# A helical minibinder against a WXG100 protein

The target is a WXG100 family type VII secretion target from an unclassified Micromonospora. Its binding site runs along two helices and the loop joining them, forming a hydrophobic strip bordered by polar and charged side chains, with an aromatic patch near the loop.

Target sequence: MSEITSADVPGVRAMADRLGASGDRLGEAFTALQRDLDAVYGCWGDDASGKSFANNYVGPAEQQIADIGTTVETLVGVADNLRLIADAFQQLDAQGGGTLELQSE

The binder has 91 residues and lays two helices of its own along this site.

Starting sequence: SRRRRRAAGVDRRELRRLERRGIEELVRHAIREIRRIIRLVRRAADELRDDDEDEAALEQLESLADRLEEFADRIPRLFARFIRAPDADDD

Predicted structure:
Amino acid sequence: MSEITSADVPGVRAMADRLGASGDRLGEAFTALQRDLDAVYGCWGDDASGKSFANNYVGPAEQQIADIGTTVETLVGVADNLRLIADAFQQLDAQGGGTLELQSE
Amino acid sequence: SRRRRRAAGVDRRELRRLERRGIEELVRHAIREIRRIIRLVRRAADELRDDDEDEAALEQLESLADRLEEFADRIPRLFARFIRAPDADDD
């Protein structure tokens, strides 16, 4: 894209809304998953069989949970950045035109 | 009247069966939520790909979807002790 103008602002806001909604839905599913995993945590016990299960499960499960959480934050952050871009172009347009330099602040 | 209450509370084998059933249902729900998460992540990746604006976020989403698929395939095997434990109900 060679130039962003006020004509593009509704499109950028629509994309921000879609990604924000995706982040919200992912966050809801993530919360439900955490609840289910918490409810079964430790069901394997602490005998030799249970310790072997925990050694193969807990680390990988914690890594996946952390990665999902990070991804929720990424989607929300991308949506927020797009909204800042749209606001900047809308304010430039209200000031009578010109190109605003869009750098994260 | 008291006989009905005591019959409800006595059978340890029945209590273990119900507990195992509850764990199986929770694990099944967790697998469904993981698969829903995979779909949501892939849909978000498609939206980013259409815009071609954030390669790092796109890579993060695609990588997560692949790892979650592998994780979802492993969960039934890791929990098999509690999903397939012998059920004394059939005796």

All structures and outcomes here come from computation rather than measurement. Each step changes the best design so far, called the incumbent, and is judged against it.

## The aromatic patch and the target's first helix

Step 1 tries R81A, and predicted binding rises. Late in binder helix 2, the arginine only grazes target S49, and the alanine has no lasting contact. Binder R74 now meets target P60, so shedding a long, little-used side chain may let the helix settle differently. R81A is carried forward.

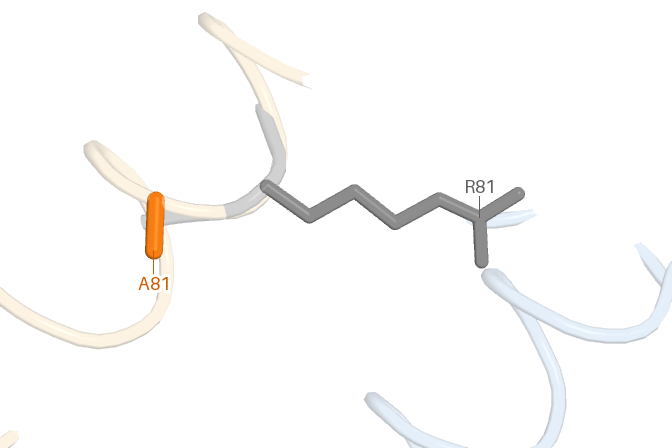
R81A, with the old binder laid onto the new pose, the old side chain gray and the new one orange; target residues, blue in close-ups, are too distant to appear here. Throughout, dashed lines are the polar contacts of just the one model drawn; a bond that most other predictions lack is treated as absent in the text.

In step 2, the E33S variant is predicted to bind far worse than the incumbent. The glutamate, in binder helix 1, rests against target L33, whereas the serine variant cannot be placed reliably. Serine may be too small here, or the charge may matter. The change is discarded.

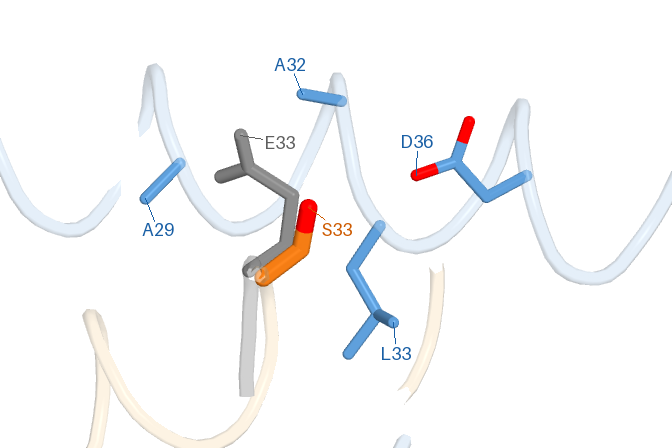
E33S laid onto the earlier design's pose, beside target A29, A32, L33 and D36.

Step 3 pairs R4Q with L78Q, for a modelled gain in affinity. Binder position 4, in a loop, has no stable contact either way. In helix 2, L78 lies against target F53, N56 and Y57, while Q78 keeps only F53. Elsewhere, binder E47 gains a salt bridge to target R18, and contact with target P60 is lost. Neither change can be credited alone, and both are kept.

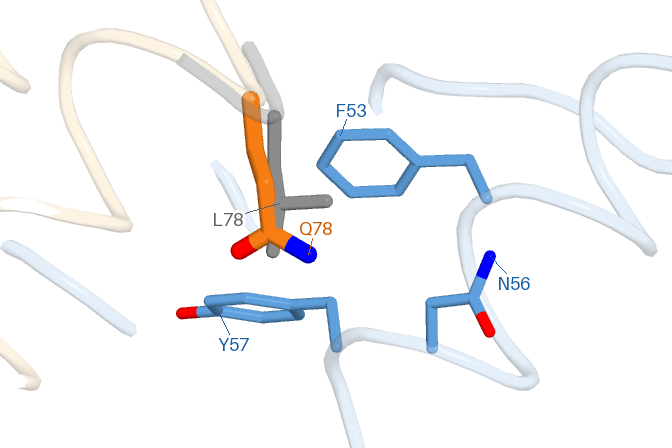
L78Q beside target F53, N56 and Y57.

In step 4, the expected effect of E33D on affinity is beneficial. The shorter side chain still touches target L33, but leaves target A32 and sits near the like charge of target D36. The salt bridge to target R18 also disappears. These contacts do not explain the gain, though the contrast with serine suggests that an acidic group is useful here. E33D joins the incumbent.

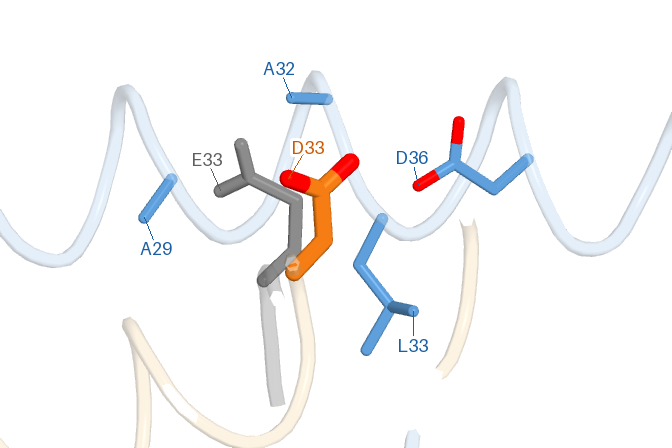
E33D beside target A29, A32, L33 and D36.

## Along the hydrophobic strip

Step 5 tries L40R, and modelled binding drops sharply. The leucine, in binder helix 1, lies against target R25 and L26; the variant has no dependable pose. Arginine plausibly spoils this nonpolar contact and brings positive charge next to target R25. The leucine stays.

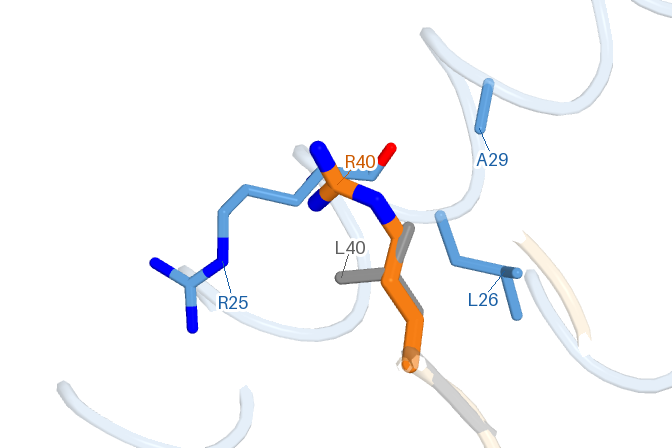
L40R laid onto the earlier design's pose, beside target R25, L26 and A29.

In step 6, the variant combining Q60V, L61F, R67I and Q78R is predicted to bind far worse. In the incumbent's helix 2, Q60 hydrogen-bonds to target T71 and T74, L61 touches target T71 and L75, R67 forms a salt bridge with target D67, and Q78 meets target F53. No trustworthy pose emerges for the variant. Lost polar pairings or crowding by phenylalanine could be responsible, but no change is isolated. All are discarded.

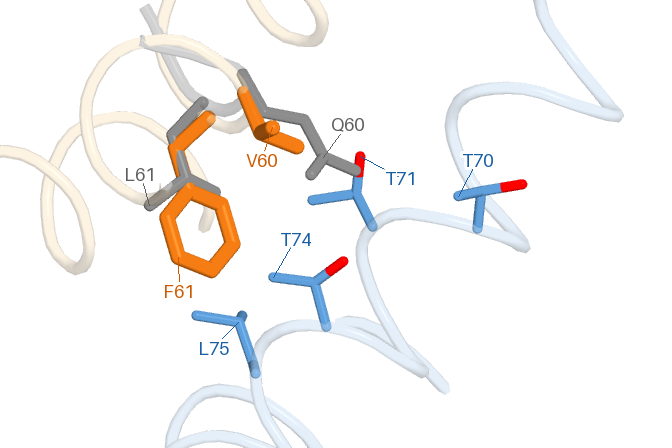
Q60V and L61F laid onto the earlier design's pose, beside target T70, T71, T74 and L75.

Step 7 combines A44I, E53A, F71W and F79A, for a computed gain in affinity. In binder helix 1, A44 reaches only target L75, while I44 adds target S22 and L26. In helix 2, W71 keeps the phenylalanine's contacts with target A61 and Q64 and extends to target L33 and L37. Both larger side chains thus span the two target helices.

The alanines give up contacts. Binder loop position 53 leaves target L82, and helix 2 position 79, formerly against target V40, C43, W44, F53 and Y57, now just brushes F53. Binder E19 and I23 gain contacts with that aromatic patch. Better filling of the strip may outweigh the losses, although the contributions cannot be separated. All four changes are kept.

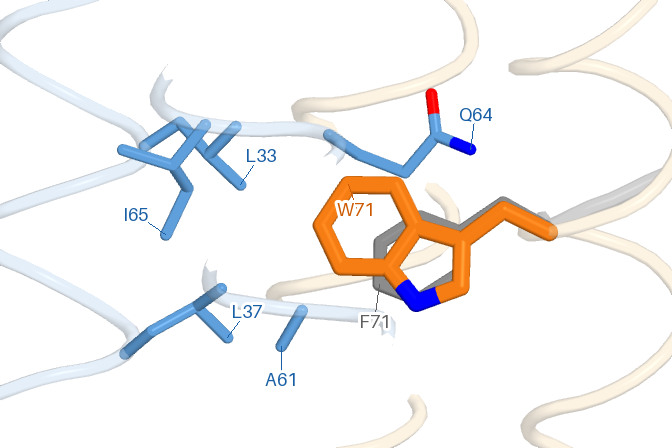
F71W among target L33, L37, A61, Q64 and I65.

## The edges of the site

In step 8, D54N has no appreciable predicted effect on affinity. The aspartate, in the loop between the binder helices, rests on target V78, which asparagine touches more lightly. The charge seems dispensable beside this nonpolar residue. A tie leaves the incumbent in place.

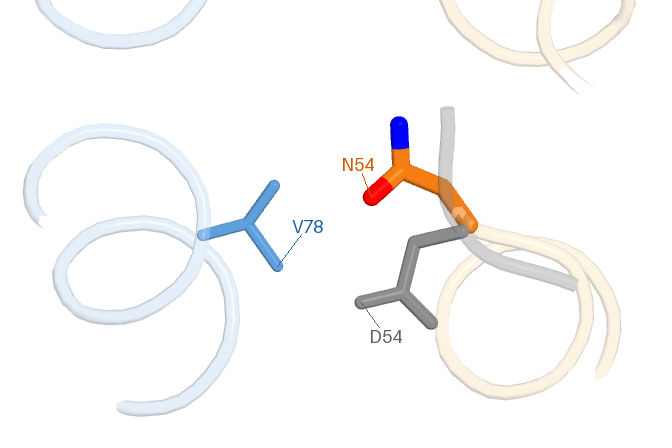
D54N beside target V78.

Step 9 tries R36I, and modelled binding holds steady. The arginine in binder helix 1 leans on target A29, while isoleucine scarcely reaches it, suggesting that this contact contributes little. The change is not kept.

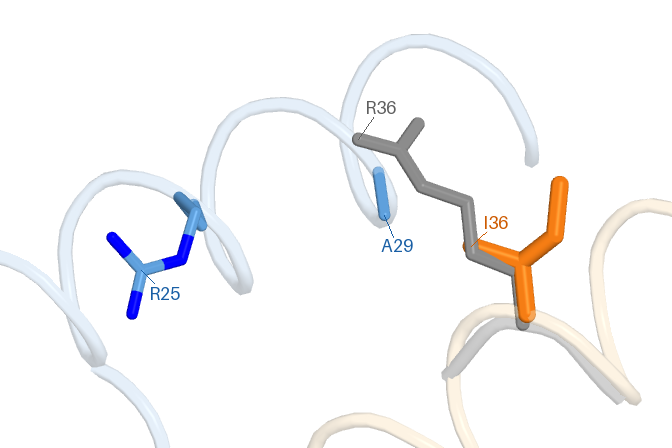
R36I beside target R25 and A29.

In step 10, the R16L variant is predicted to bind much like the incumbent. Early in binder helix 1, either side chain only skims target D47, so the opposite charges apparently form no important pair. The arginine stays.

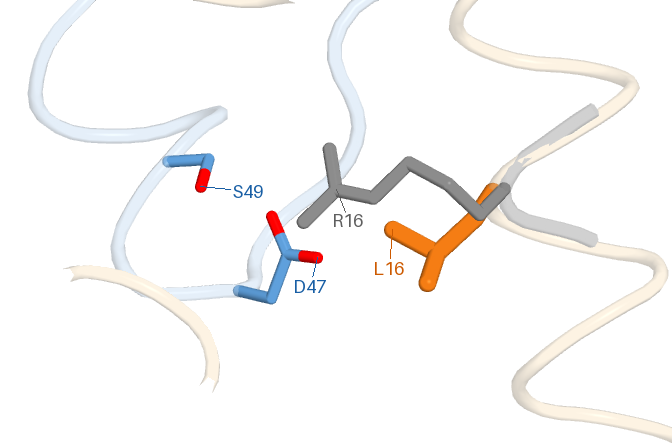
R16L near target D47 and S49.

Step 11 pairs E47K with L68S, with essentially no change in computed affinity. Binder position 47, in helix 1, loses a hydrogen bond to target S22 and puts positive charge near target R25. In helix 2, position 68 trades packing against target Q64 and I68 for a hydrogen bond to Q64. The effects may be small or may offset each other. Neither change is kept.

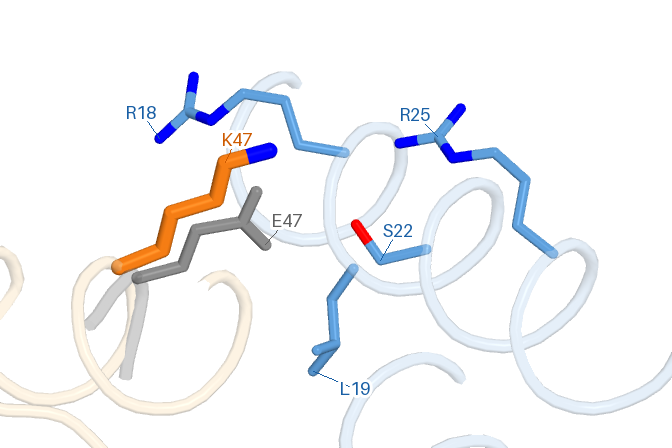
E47K among target R18, L19, S22 and R25.

## The middle of the target's second helix

In step 12, the expected effect of L64D on affinity is strongly detrimental. The leucine, in binder helix 2, nestles against target D67, I68 and T71. The variant adopts a different pose, with the aspartate against target L33 and near the like charge of target D36. Burying an acid beside target D67 probably makes the original arrangement too costly. The change is discarded.

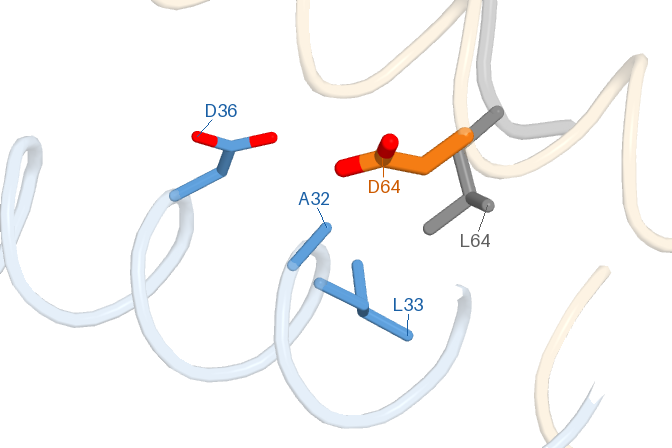
L64D, with the old binder laid onto the new pose, beside target A32, L33 and D36.

Step 13 tries L64I, and predicted binding stays level. Isoleucine retains contact with target D67 and I68, though both it and binder L61 lose touch with target T71. Together with step 12, this suggests that hydrophobic character matters more here than exact shape. The incumbent keeps leucine.

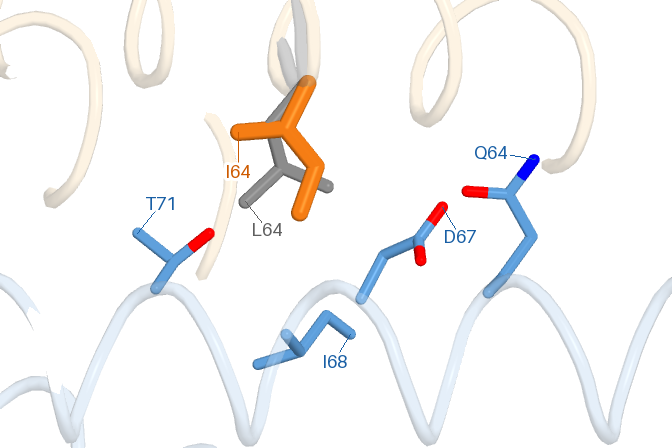
L64I beside target Q64, D67, I68 and T71.

## Around the target's loop and along binder helix 1

In step 14, the G22A variant is predicted to bind about as well as the incumbent. The glycine in binder helix 1 grazes target V40 and C43. Alanine's methyl group meets C43 more fully, but binder L26 loses target F53, perhaps an even trade. The glycine stays.

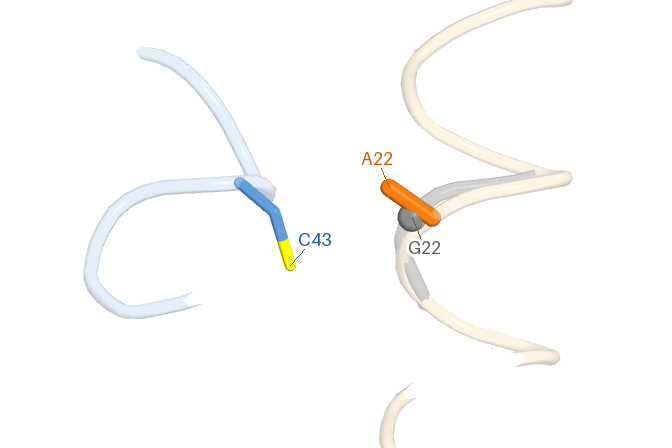
G22A beside target C43.

Step 15 introduces A85L, leaving modelled affinity about the same. In the loop after binder helix 2, leucine firms up alanine's faint contact with target S49, while binder F82 loses target G50. A small polar serine probably offers leucine little to bury. The change is not kept.

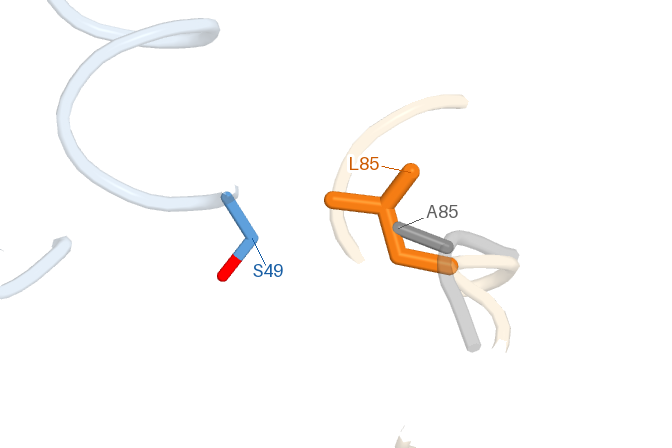
A85L beside target S49.

In step 16, no real effect on affinity is expected from R32Y with Q78D. Binder position 32, in helix 1, has no persistent contact in either form. Position 78 stays against target F53 and N56 but loses its hydrogen bond to the N56 backbone. Binder R74 gains such a bond, which may compensate. The incumbent stands.

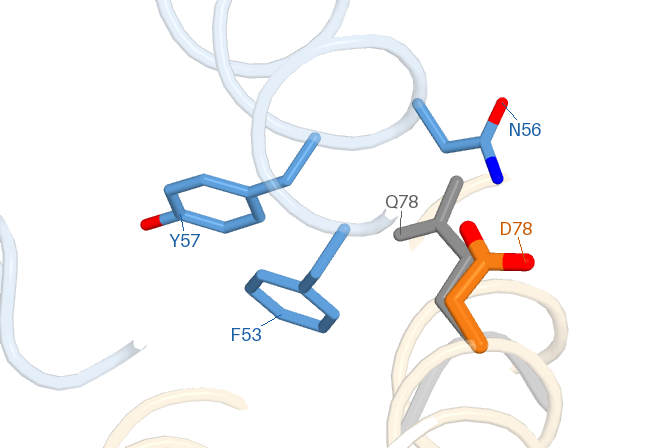
Q78D beside target F53, N56 and Y57.

Step 17 tries R16W, and computed binding holds steady. The arginine's glancing contact with target D47 disappears, and tryptophan finds no regular partner. As with leucine, binder position 16 appears too peripheral to matter, and the change is dropped.

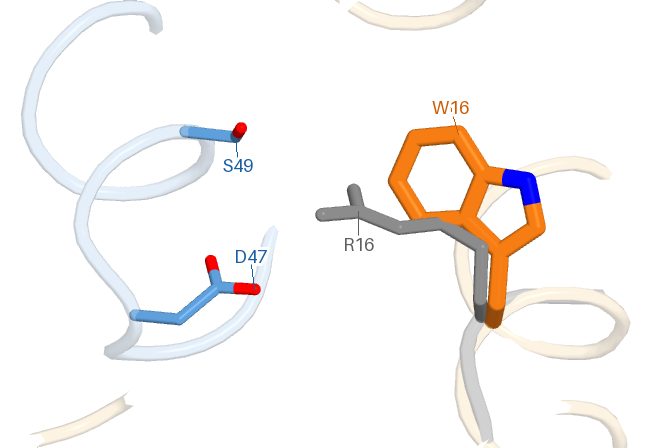
R16W near target D47 and S49.

In step 18, the R36V variant is predicted to bind much as the incumbent does. Like isoleucine, valine weakens the contact with target A29, again suggesting that binder position 36 is tolerant. The arginine remains.

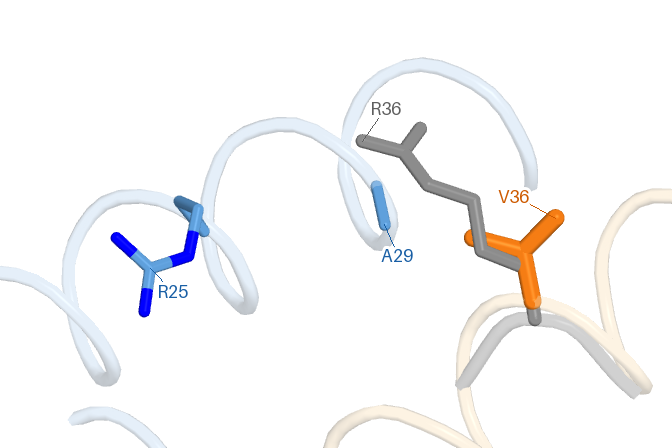
R36V beside target R25 and A29.

Step 19 combines L26A, L40M, Q60M and L61M, for a predicted loss in affinity. In binder helix 1, L26 touches target V40, W44, F53 and Y57, whereas alanine reaches only V40. Binder M40 keeps target R25 and L26 and adds A29. In helix 2, M60 touches target T71 and T74 without glutamine's hydrogen bonds, and M61 retains target T71 and L75. Lost aromatic packing and hydrogen bonds are plausible causes, but neither is tested alone. All four changes are discarded.

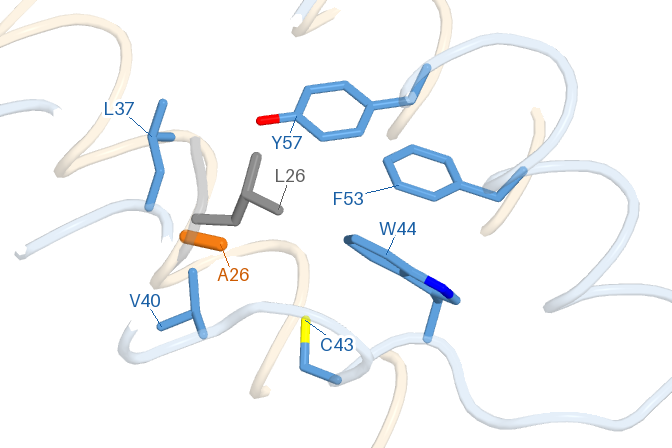
L26A among target L37, V40, C43, W44, F53 and Y57.

## The whole interface

The best design is the one made in step 7, which is predicted to bind far better than the start. It carries R4Q, E33D, A44I, E53A, F71W, L78Q, F79A and R81A.

Final sequence: SRRQRRAAGVDRRELRRLERRGIEELVRHAIRDIRRIIRLVRRIADELRDDDADEAALEQLESLADRLEEWADRIPRQAAAFIRAPDADDD

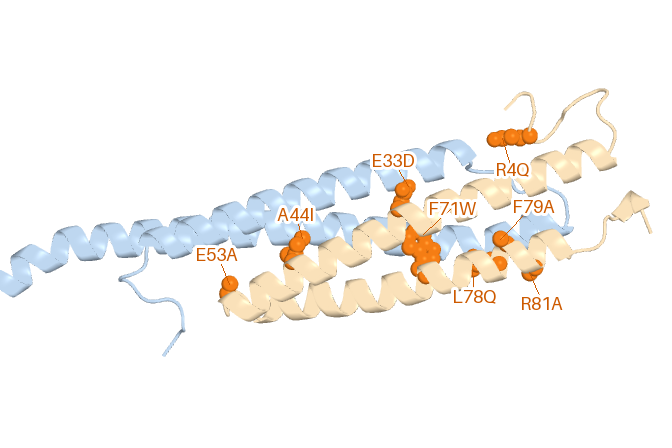
The final complex, with the target pale blue, the binder pale orange and side chains that differ from the start as orange spheres.

The predictions favor a continuous hydrophobic binder face along the target's strip, formed here by I37, L40, I44, L61, L64 and W71. The larger side chains at 44 and 71 bridge the target helices, though their support comes from a combined change. Binder I23, L26 and F82 cover the aromatic patch. At the borders, the favored design has an acid at binder position 33, preferably aspartate, a small residue at 81 and a polar one at 78. It also keeps the hydrogen-bonding Q60 and salt-bridging R67, both tested only in groups.

Binder positions 16, 22, 36, 54 and 85 tolerate the changes tried without predicted benefit. The predictions argue most clearly against serine at 33 and against charge within the hydrophobic face, particularly arginine at 40 or aspartate at 64, where the target presents a like charge nearby.